Designing a nanobody against the urease accessory protein UreE

The target, UreE from Fredinandcohnia (possibly one domain of it): MIIEKVLTNIEEMDRSEIEKRHIEKVYLESSHLVKRIQRVKTDHGKEIGIRLKEARDLEAGDVLYMDDKNMIVIDVLSDDLLVISPQNIKEMGTIAHQLGNRHIPAQFEDENMLVQYDYLIEELLQQLEIPYKREDRKVKQAFRHIGHSHG

The starting nanobody, numbered sequentially along its chain: QVQLVESGGGVVQPGRSLRLSCAASGSLSNILSMGWYRQAPGKQRELVASISVGDGETNYADSVKGRFTISRDNSKNTMYLQMNSLKPEDTAVYYCYALALDRRGGSPRFLDDYWGQGTQVTVSS

The predicted pose of the binder on its target:
Amino acid sequence: MIIEKVLTNIEEMDRSEIEKRHIEKVYLESSHLVKRIQRVKTDHGKEIGIRLKEARDLEAGDVLYMDDKNMIVIDVLSDDLLVISPQNIKEMGTIAHQLGNRHIPAQFEDENMLVQYDYLIEELLQQLEIPYKREDRKVKQAFRHIGHSHG
Amino acid sequence: QVQLVESGGGVVQPGRSLRLSCAASGSLSNILSMGWYRQAPGKQRELVASISVGDGETNYADSVKGRFTISRDNSKNTMYLQMNSLKPEDTAVYYCYALALDRRGGSPRFLDDYWGQGTQVTVSS
């Protein structure tokens, strides 16, 4: 089976449409979401080829196959993250500028900034006295430089 | 966020029956389906039976059709696997499983797996 496009994402589906279907999952490391061409295996042992025609990344929750009774969906493995919780816009600006200067990819969730764990980033956060925690967490998208596609 | 606890495993002779139970607790409103997987020594974990929480539709592996029956208590929270006509090849650790939506912020964001710790079933010839 070869998958040439993503059909939709579970975030865009009603619960009723999801729950009426049997779901097979493709587990990917978050770093593999950028691979438009790859061979993967579902949690039921089915081998499938992904060969996207469009220039886009995969995301957690992407639906690779769907019929009336079945779905194949991407699930992402957890990353070891620093979840940074700046207390105000000045703290967020400070850490975003510092990490941007270091070319550290980041994602944002509500008022938090997410980066992959690095002990040097942890030391920086401690030095700046910006609240954070380290945890395993799933991310929807691969970590990429946000400005990469423009420059 | 969902805890699953199995019971009912044991050692039985071929041709006999066992009934497995799985008690679920925690954040149950997001569960889409529940089921049983099994893993024999040196083999990969395989689906045995599943049941949809919404409409109660069931699915069975070919190797157990006609012998095993999955059901849920209508008062919720407990799932069963009735295993009849047991064979030595049914020997495995049986795991209760639940598939749930992670709905942070009200939208489905992830599909999450929950597993019990497993219960041993041994069919000795």

All structures and binding effects described here are computed predictions, not measurements.

1. What happens with I31Y and R109E, given that the binder's Ile31 and Arg109 hydrogen-bond through their backbones to the target's Arg15 and Lys140, respectively? The pair is predicted to impair binding. Tyr31 keeps its bond, which needs no particular side chain. The binder's Glu109 bonds instead to the target's Glu11, bringing two negative charges together, a plausible source of the setback.

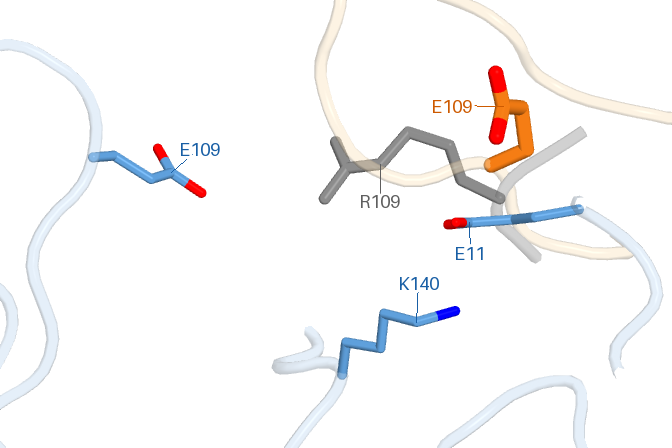
R109E near the target's Glu11, Glu109 and Lys140, with the old side chain gray, the new one orange and target residues blue. Each close-up shows one of several predicted models, with close polar atoms joined by dashes; the text follows the consensus of the predictions, so the two can differ.

2. The binder's Leu32 rests on the target's Ile18 and Glu19, and its Phe110 on Ala60, Lys138, Val139 and Lys140; how do L32R and F110M fare? They are predicted to impair binding. Arg32 loses Ile18, Met110 loses Val139, and the binder's Asp112 loses its salt bridge to Lys138. Flexible chains may cover these nonpolar surfaces less well than leucine and an aromatic ring do.

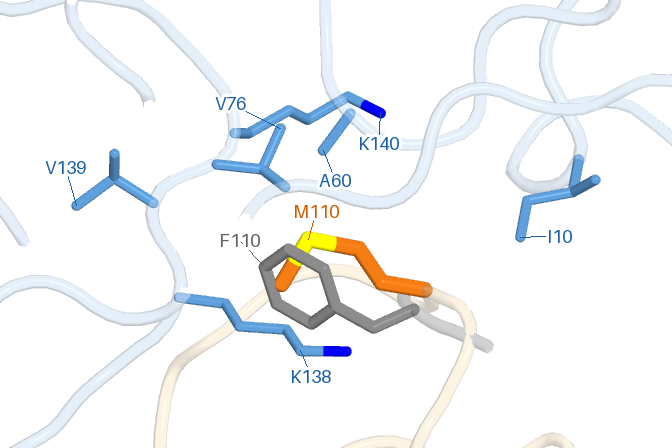
F110M among the target's Ala60, Lys138, Val139 and Lys140.

3. What of R109W, at the backbone bond to the target's Lys140, with D113Q, where the binder's aspartate forms a salt bridge with Lys25 and a hydrogen bond with Tyr27, close to Asp75? Binding is predicted to be impaired. The binder shifts, and Trp109 only grazes Lys138. Gln113 lies against Lys25 and bonds to the Ile23 backbone, but escaping Asp75's like charge may not repay the lost salt bridge.

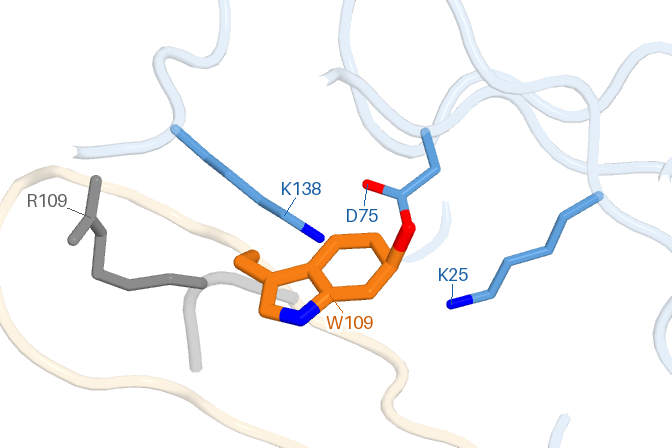
R109W with the target's Lys25, Asp75 and Lys138, the old binder overlaid on the new pose.

4. Where do N30H and L99D lead, when the binder's Asn30 brushes the target's Arg15 and its Leu99 sits against Ile23? They are predicted to impair binding severely. No reliable bound arrangement emerges, so new contacts cannot be read. A charged carboxylate against nonpolar Ile23 is the likelier culprit.

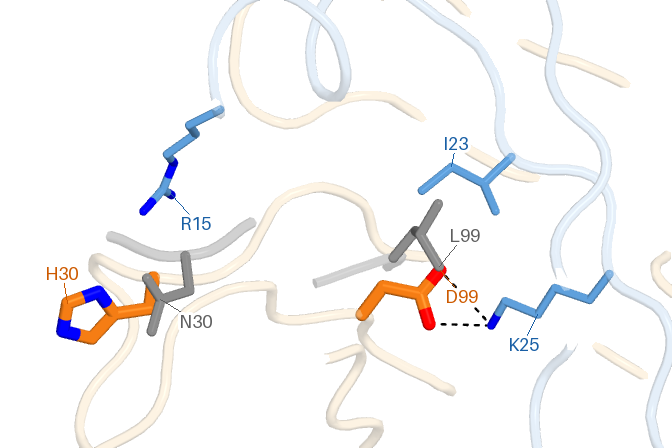
L99D and N30H with the target's Arg15, Ile23 and Lys25.

5. How about L99Q, again at the target's Ile23, with L111M, where the binder's leucine nestles among Ile10, Ile23, Lys25 and Val73 and bonds through its backbone to Lys138? The prediction is sharply impaired binding, with no trustworthy placement. Glutamine is polar and methionine unbranched, so either could disturb the hydrophobic cluster the two leucines make around Ile23.

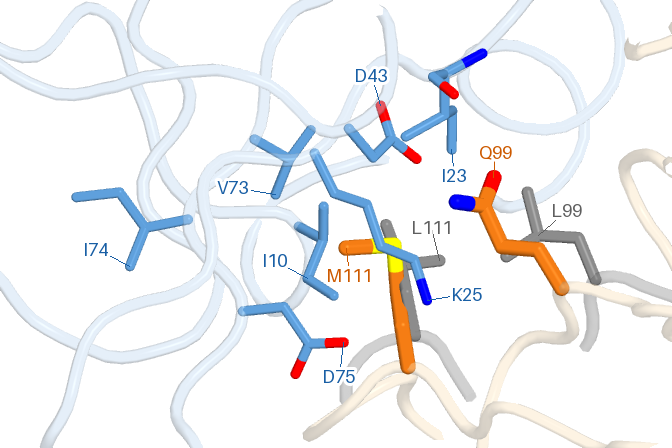
L111M and L99Q around the target's Ile10, Ile23, Lys25 and Val73.

6. What follows from I31D, at the backbone bond to the target's Arg15, and L111N, at the patch around its Ile23 and Val73? These swaps are predicted to impair binding greatly, and the complex is left uncertain. Asparagine is near leucine in size, but its amide probably finds few hydrogen-bond partners on that greasy surface. Aspartate at position 31 may add to the cost.

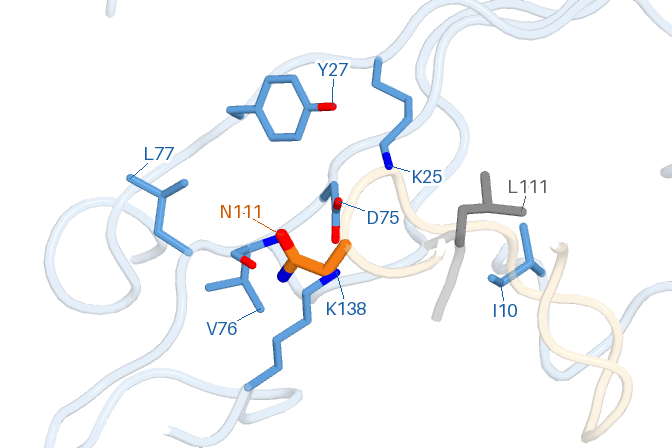
L111N near the target's Ile10, Lys25 and Lys138, the variant overlaid on the earlier pose.

7. What if L99E replaces the leucine on the target's Ile23, while F110I replaces the ring spanning Ala60 and Lys138 to Lys140? A large impairment of binding is predicted, without a dependable docking. All three polar replacements of the binder's Leu99 have fared this way, suggesting a need for hydrophobicity, though each came with a second swap. Isoleucine may also be too small to stand in for Phe110.

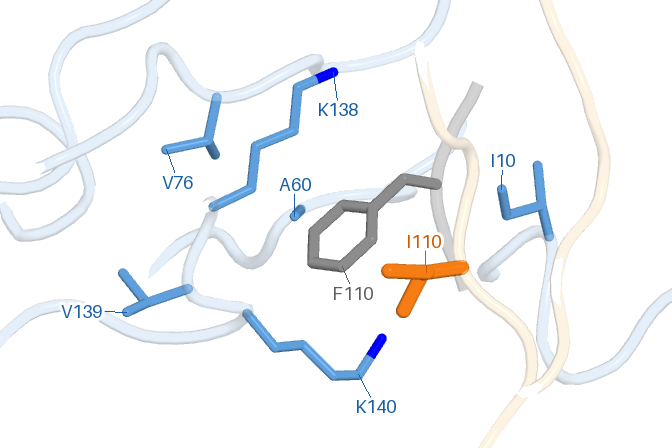
F110I beside the target's Ala60, Lys138, Val139 and Lys140.

8. In the binder's CDR2 loop, Ser52 skims the target's Glu19 and Gly54 has no lasting contact; what do S52V and G54R do? Together they are predicted to improve binding greatly, and this design becomes the template. Val52 settles against the target's His22. Arg54 lies along Glu19 and Lys20, forms a salt bridge with Glu19 and hydrogen-bonds to the Ser16 backbone. The gain probably comes from giving two nearly idle positions side chains that complement this surface.

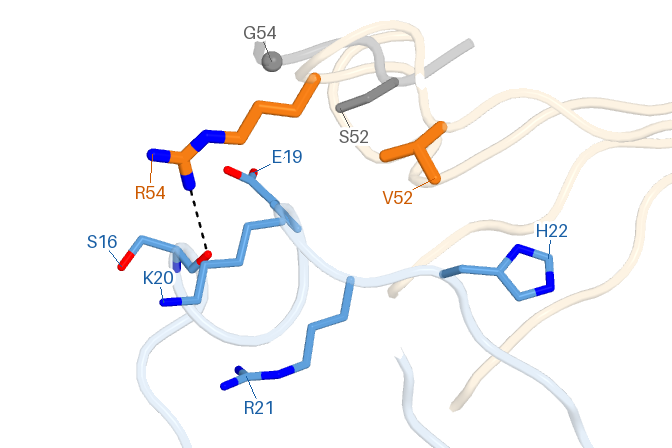
G54R and S52V beside the target's Ser16, Glu19, Lys20 and His22.

9. How does the template respond to S29H and G105A, where its Ser29 backbone bonds to the target's Arg15 and its Gly105 hardly reaches Asp110? Predicted binding is essentially unchanged, so the template stays. His29 only brushes Arg15, the binder's Asn30 loses a hydrogen bond to that arginine, and Ala105 finds no regular partner. These peripheral contacts seem to contribute little.

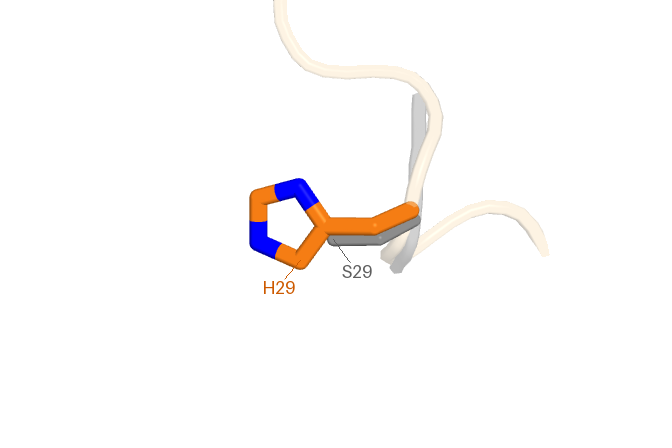
S29H, with no target residue near enough to draw.

10. What about R54K, at the salt bridge to the target's Glu19, with R109I, where the template's arginine now lies on Ile10 and bonds to the backbones of Ile10 and Met13, and through its own backbone to Glu11? Binding is predicted to stay about level, and neither swap is kept. Lys54 retains the salt bridge but loses Ser16 and Lys20. Ile109 rests on Ile10 and Glu11 and keeps the Glu11 bond. The preserved charge pairing and packing may matter more than the arginines' extra hydrogen bonds.

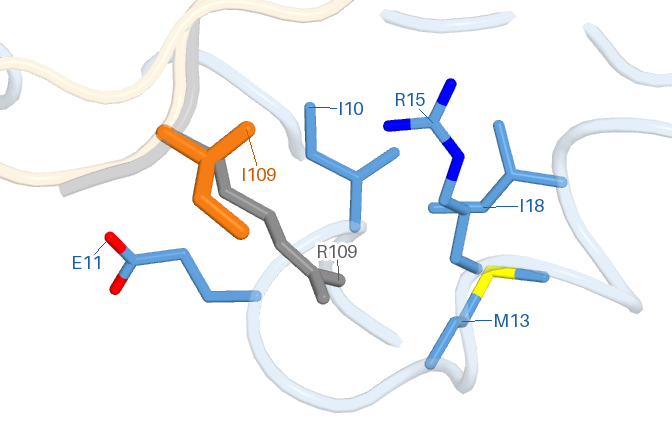
R109I beside the target's Ile10, Glu11 and Met13.

11. What comes of G105R, at the glancing contact with the target's Asp110, and R109W, at the contacts with Ile10, Glu11 and Met13? They are predicted to impair binding heavily. Arg105 holds no steady contact, while Trp109 moves onto the target's Arg15. Elsewhere the binder's Leu32 leaves Ile18, and its Arg54 loses the Ser16 bond and its packing on Glu19. The bulky ring may be unsettling the interface.

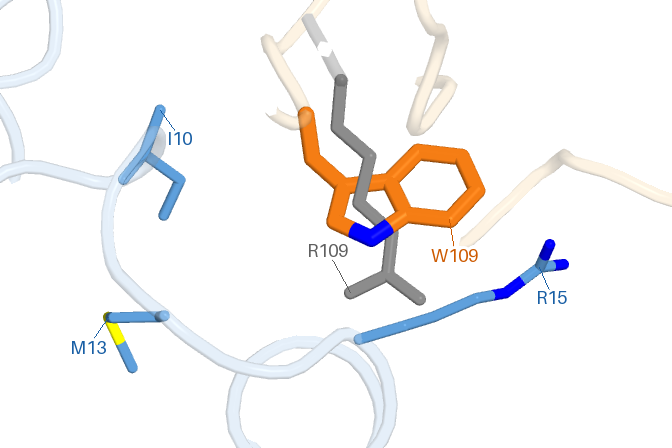
R109W near the target's Ile10, Met13 and Arg15, the old binder overlaid on the new pose.

12. The binder's Ser29 bonds to the target's Arg15, and its Glu57 forms a salt bridge with Lys69; what do S29K and E57R bring? Little change in binding is predicted, and the template stands. Lys29 has no stable partner. Arg57 lies against Lys69 and hydrogen-bonds to the backbones of Lys20 and Lys69, which may offset the lost salt bridge.

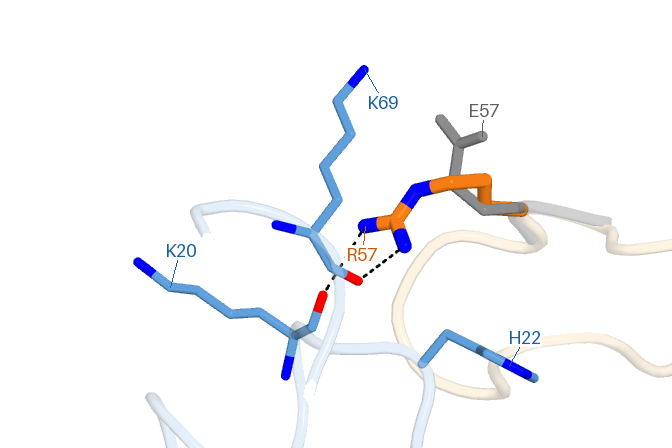
E57R with the target's Lys20, His22 and Lys69.

13. What is the effect of V52S, where valine meets the target's His22, and L101I, where leucine covers Arg15 and Ile18? This combination is predicted to impair binding strongly. Ser52 no longer holds the target, and Ile101 keeps only Arg15. The binder's Leu32 also loses Ile18, and its Glu57 loses the bridge to Lys69. Nonpolar packing at His22 and Ile18 appears important, though the two swaps' effects cannot be separated.

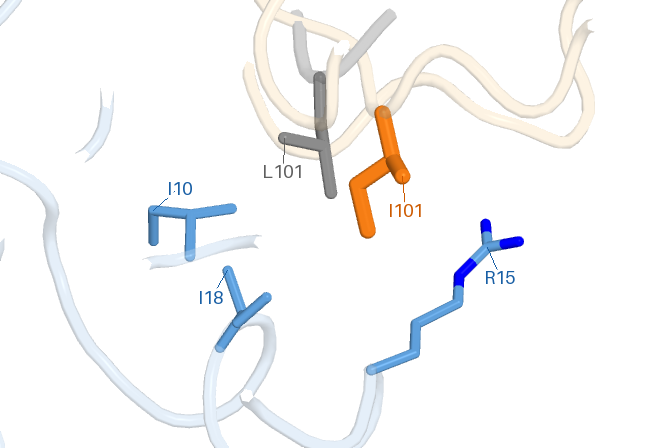
L101I near the target's Ile10, Arg15 and Ile18.

14. How do E57D, at the salt bridge to the target's Lys69, and G105R, at the faint contact with Asp110, work out? They are predicted to improve binding, and both enter the template. The shorter Asp57 keeps the bridge, while Arg105 has no consistent partner, so the contacts do not explain the gain. Arg105's presence here does point to Trp109 as the likelier problem in trial 11.

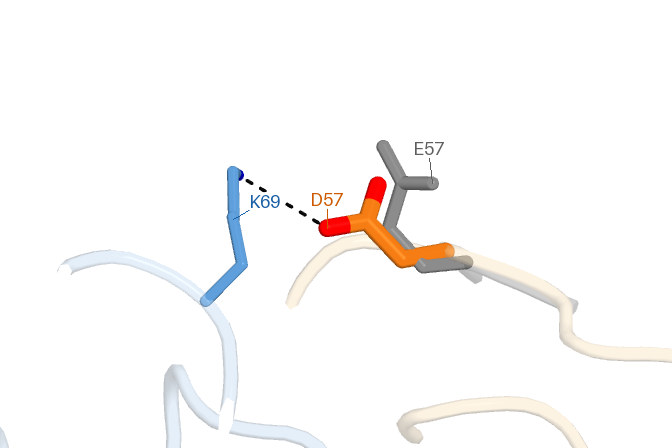
E57D beside the target's Lys69.

15. The binder's Asp55 just reaches the target's Lys20, and its Asp112 forms a salt bridge with Lys138; what results from D55T and D112E? Improved binding is predicted, and both swaps are kept. Thr55 rests against Lys20, and the longer Glu112 lies along Lys138 while retaining the bridge. The binder's Tyr97 also gains a hydrogen bond to Lys25. Each new side chain may profit from a lysine's nonpolar stem as a packing surface.

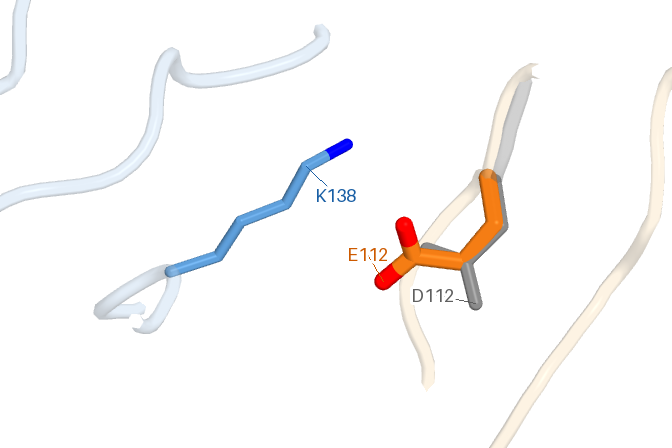
D112E beside the target's Lys138.

The best design overall carries S52V, G54R, D55T, E57D, G105R and D112E, and is predicted to bind far better than the starting nanobody: QVQLVESGGGVVQPGRSLRLSCAASGSLSNILSMGWYRQAPGKQRELVASIVVRTGDTNYADSVKGRFTISRDNSKNTMYLQMNSLKPEDTAVYYCYALALDRRRGSPRFLEDYWGQGTQVTVSS

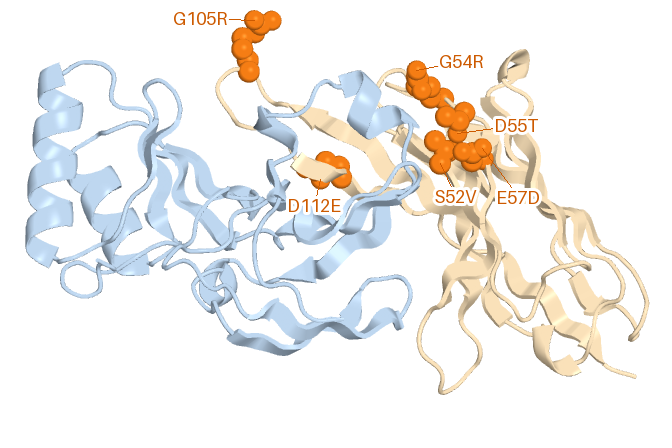
The final complex, with the target pale blue, the binder pale orange and side chains changed from the start as orange spheres.

What does this target want from a binder? Because the swaps came in pairs, each position's role is an inference. The predictions favor a hydrophobic core in CDR3: Leu99 and Leu111 around the target's Ile23, Lys25 and Val73, with aromatic Phe110 across Ala60 and Lys138 to Lys140. They also favor the binder's Leu32 and Leu101 on Ile18, and small packing side chains in CDR2, Val52 on His22 and Thr55 on Lys20.

Around that core, they favor arginine or lysine at binder position 54 for the target's Glu19, and the binder's Glu112 and Asp113 for Lys138 and Lys25. Aspartate at 57 pairs with Lys69, although arginine there is tolerated, and position 29 appears permissive. The predictions argue against polar side chains at 99 or 111, giving up the ring at 110, trimming 52 back to serine, and tryptophan or glutamate at 109.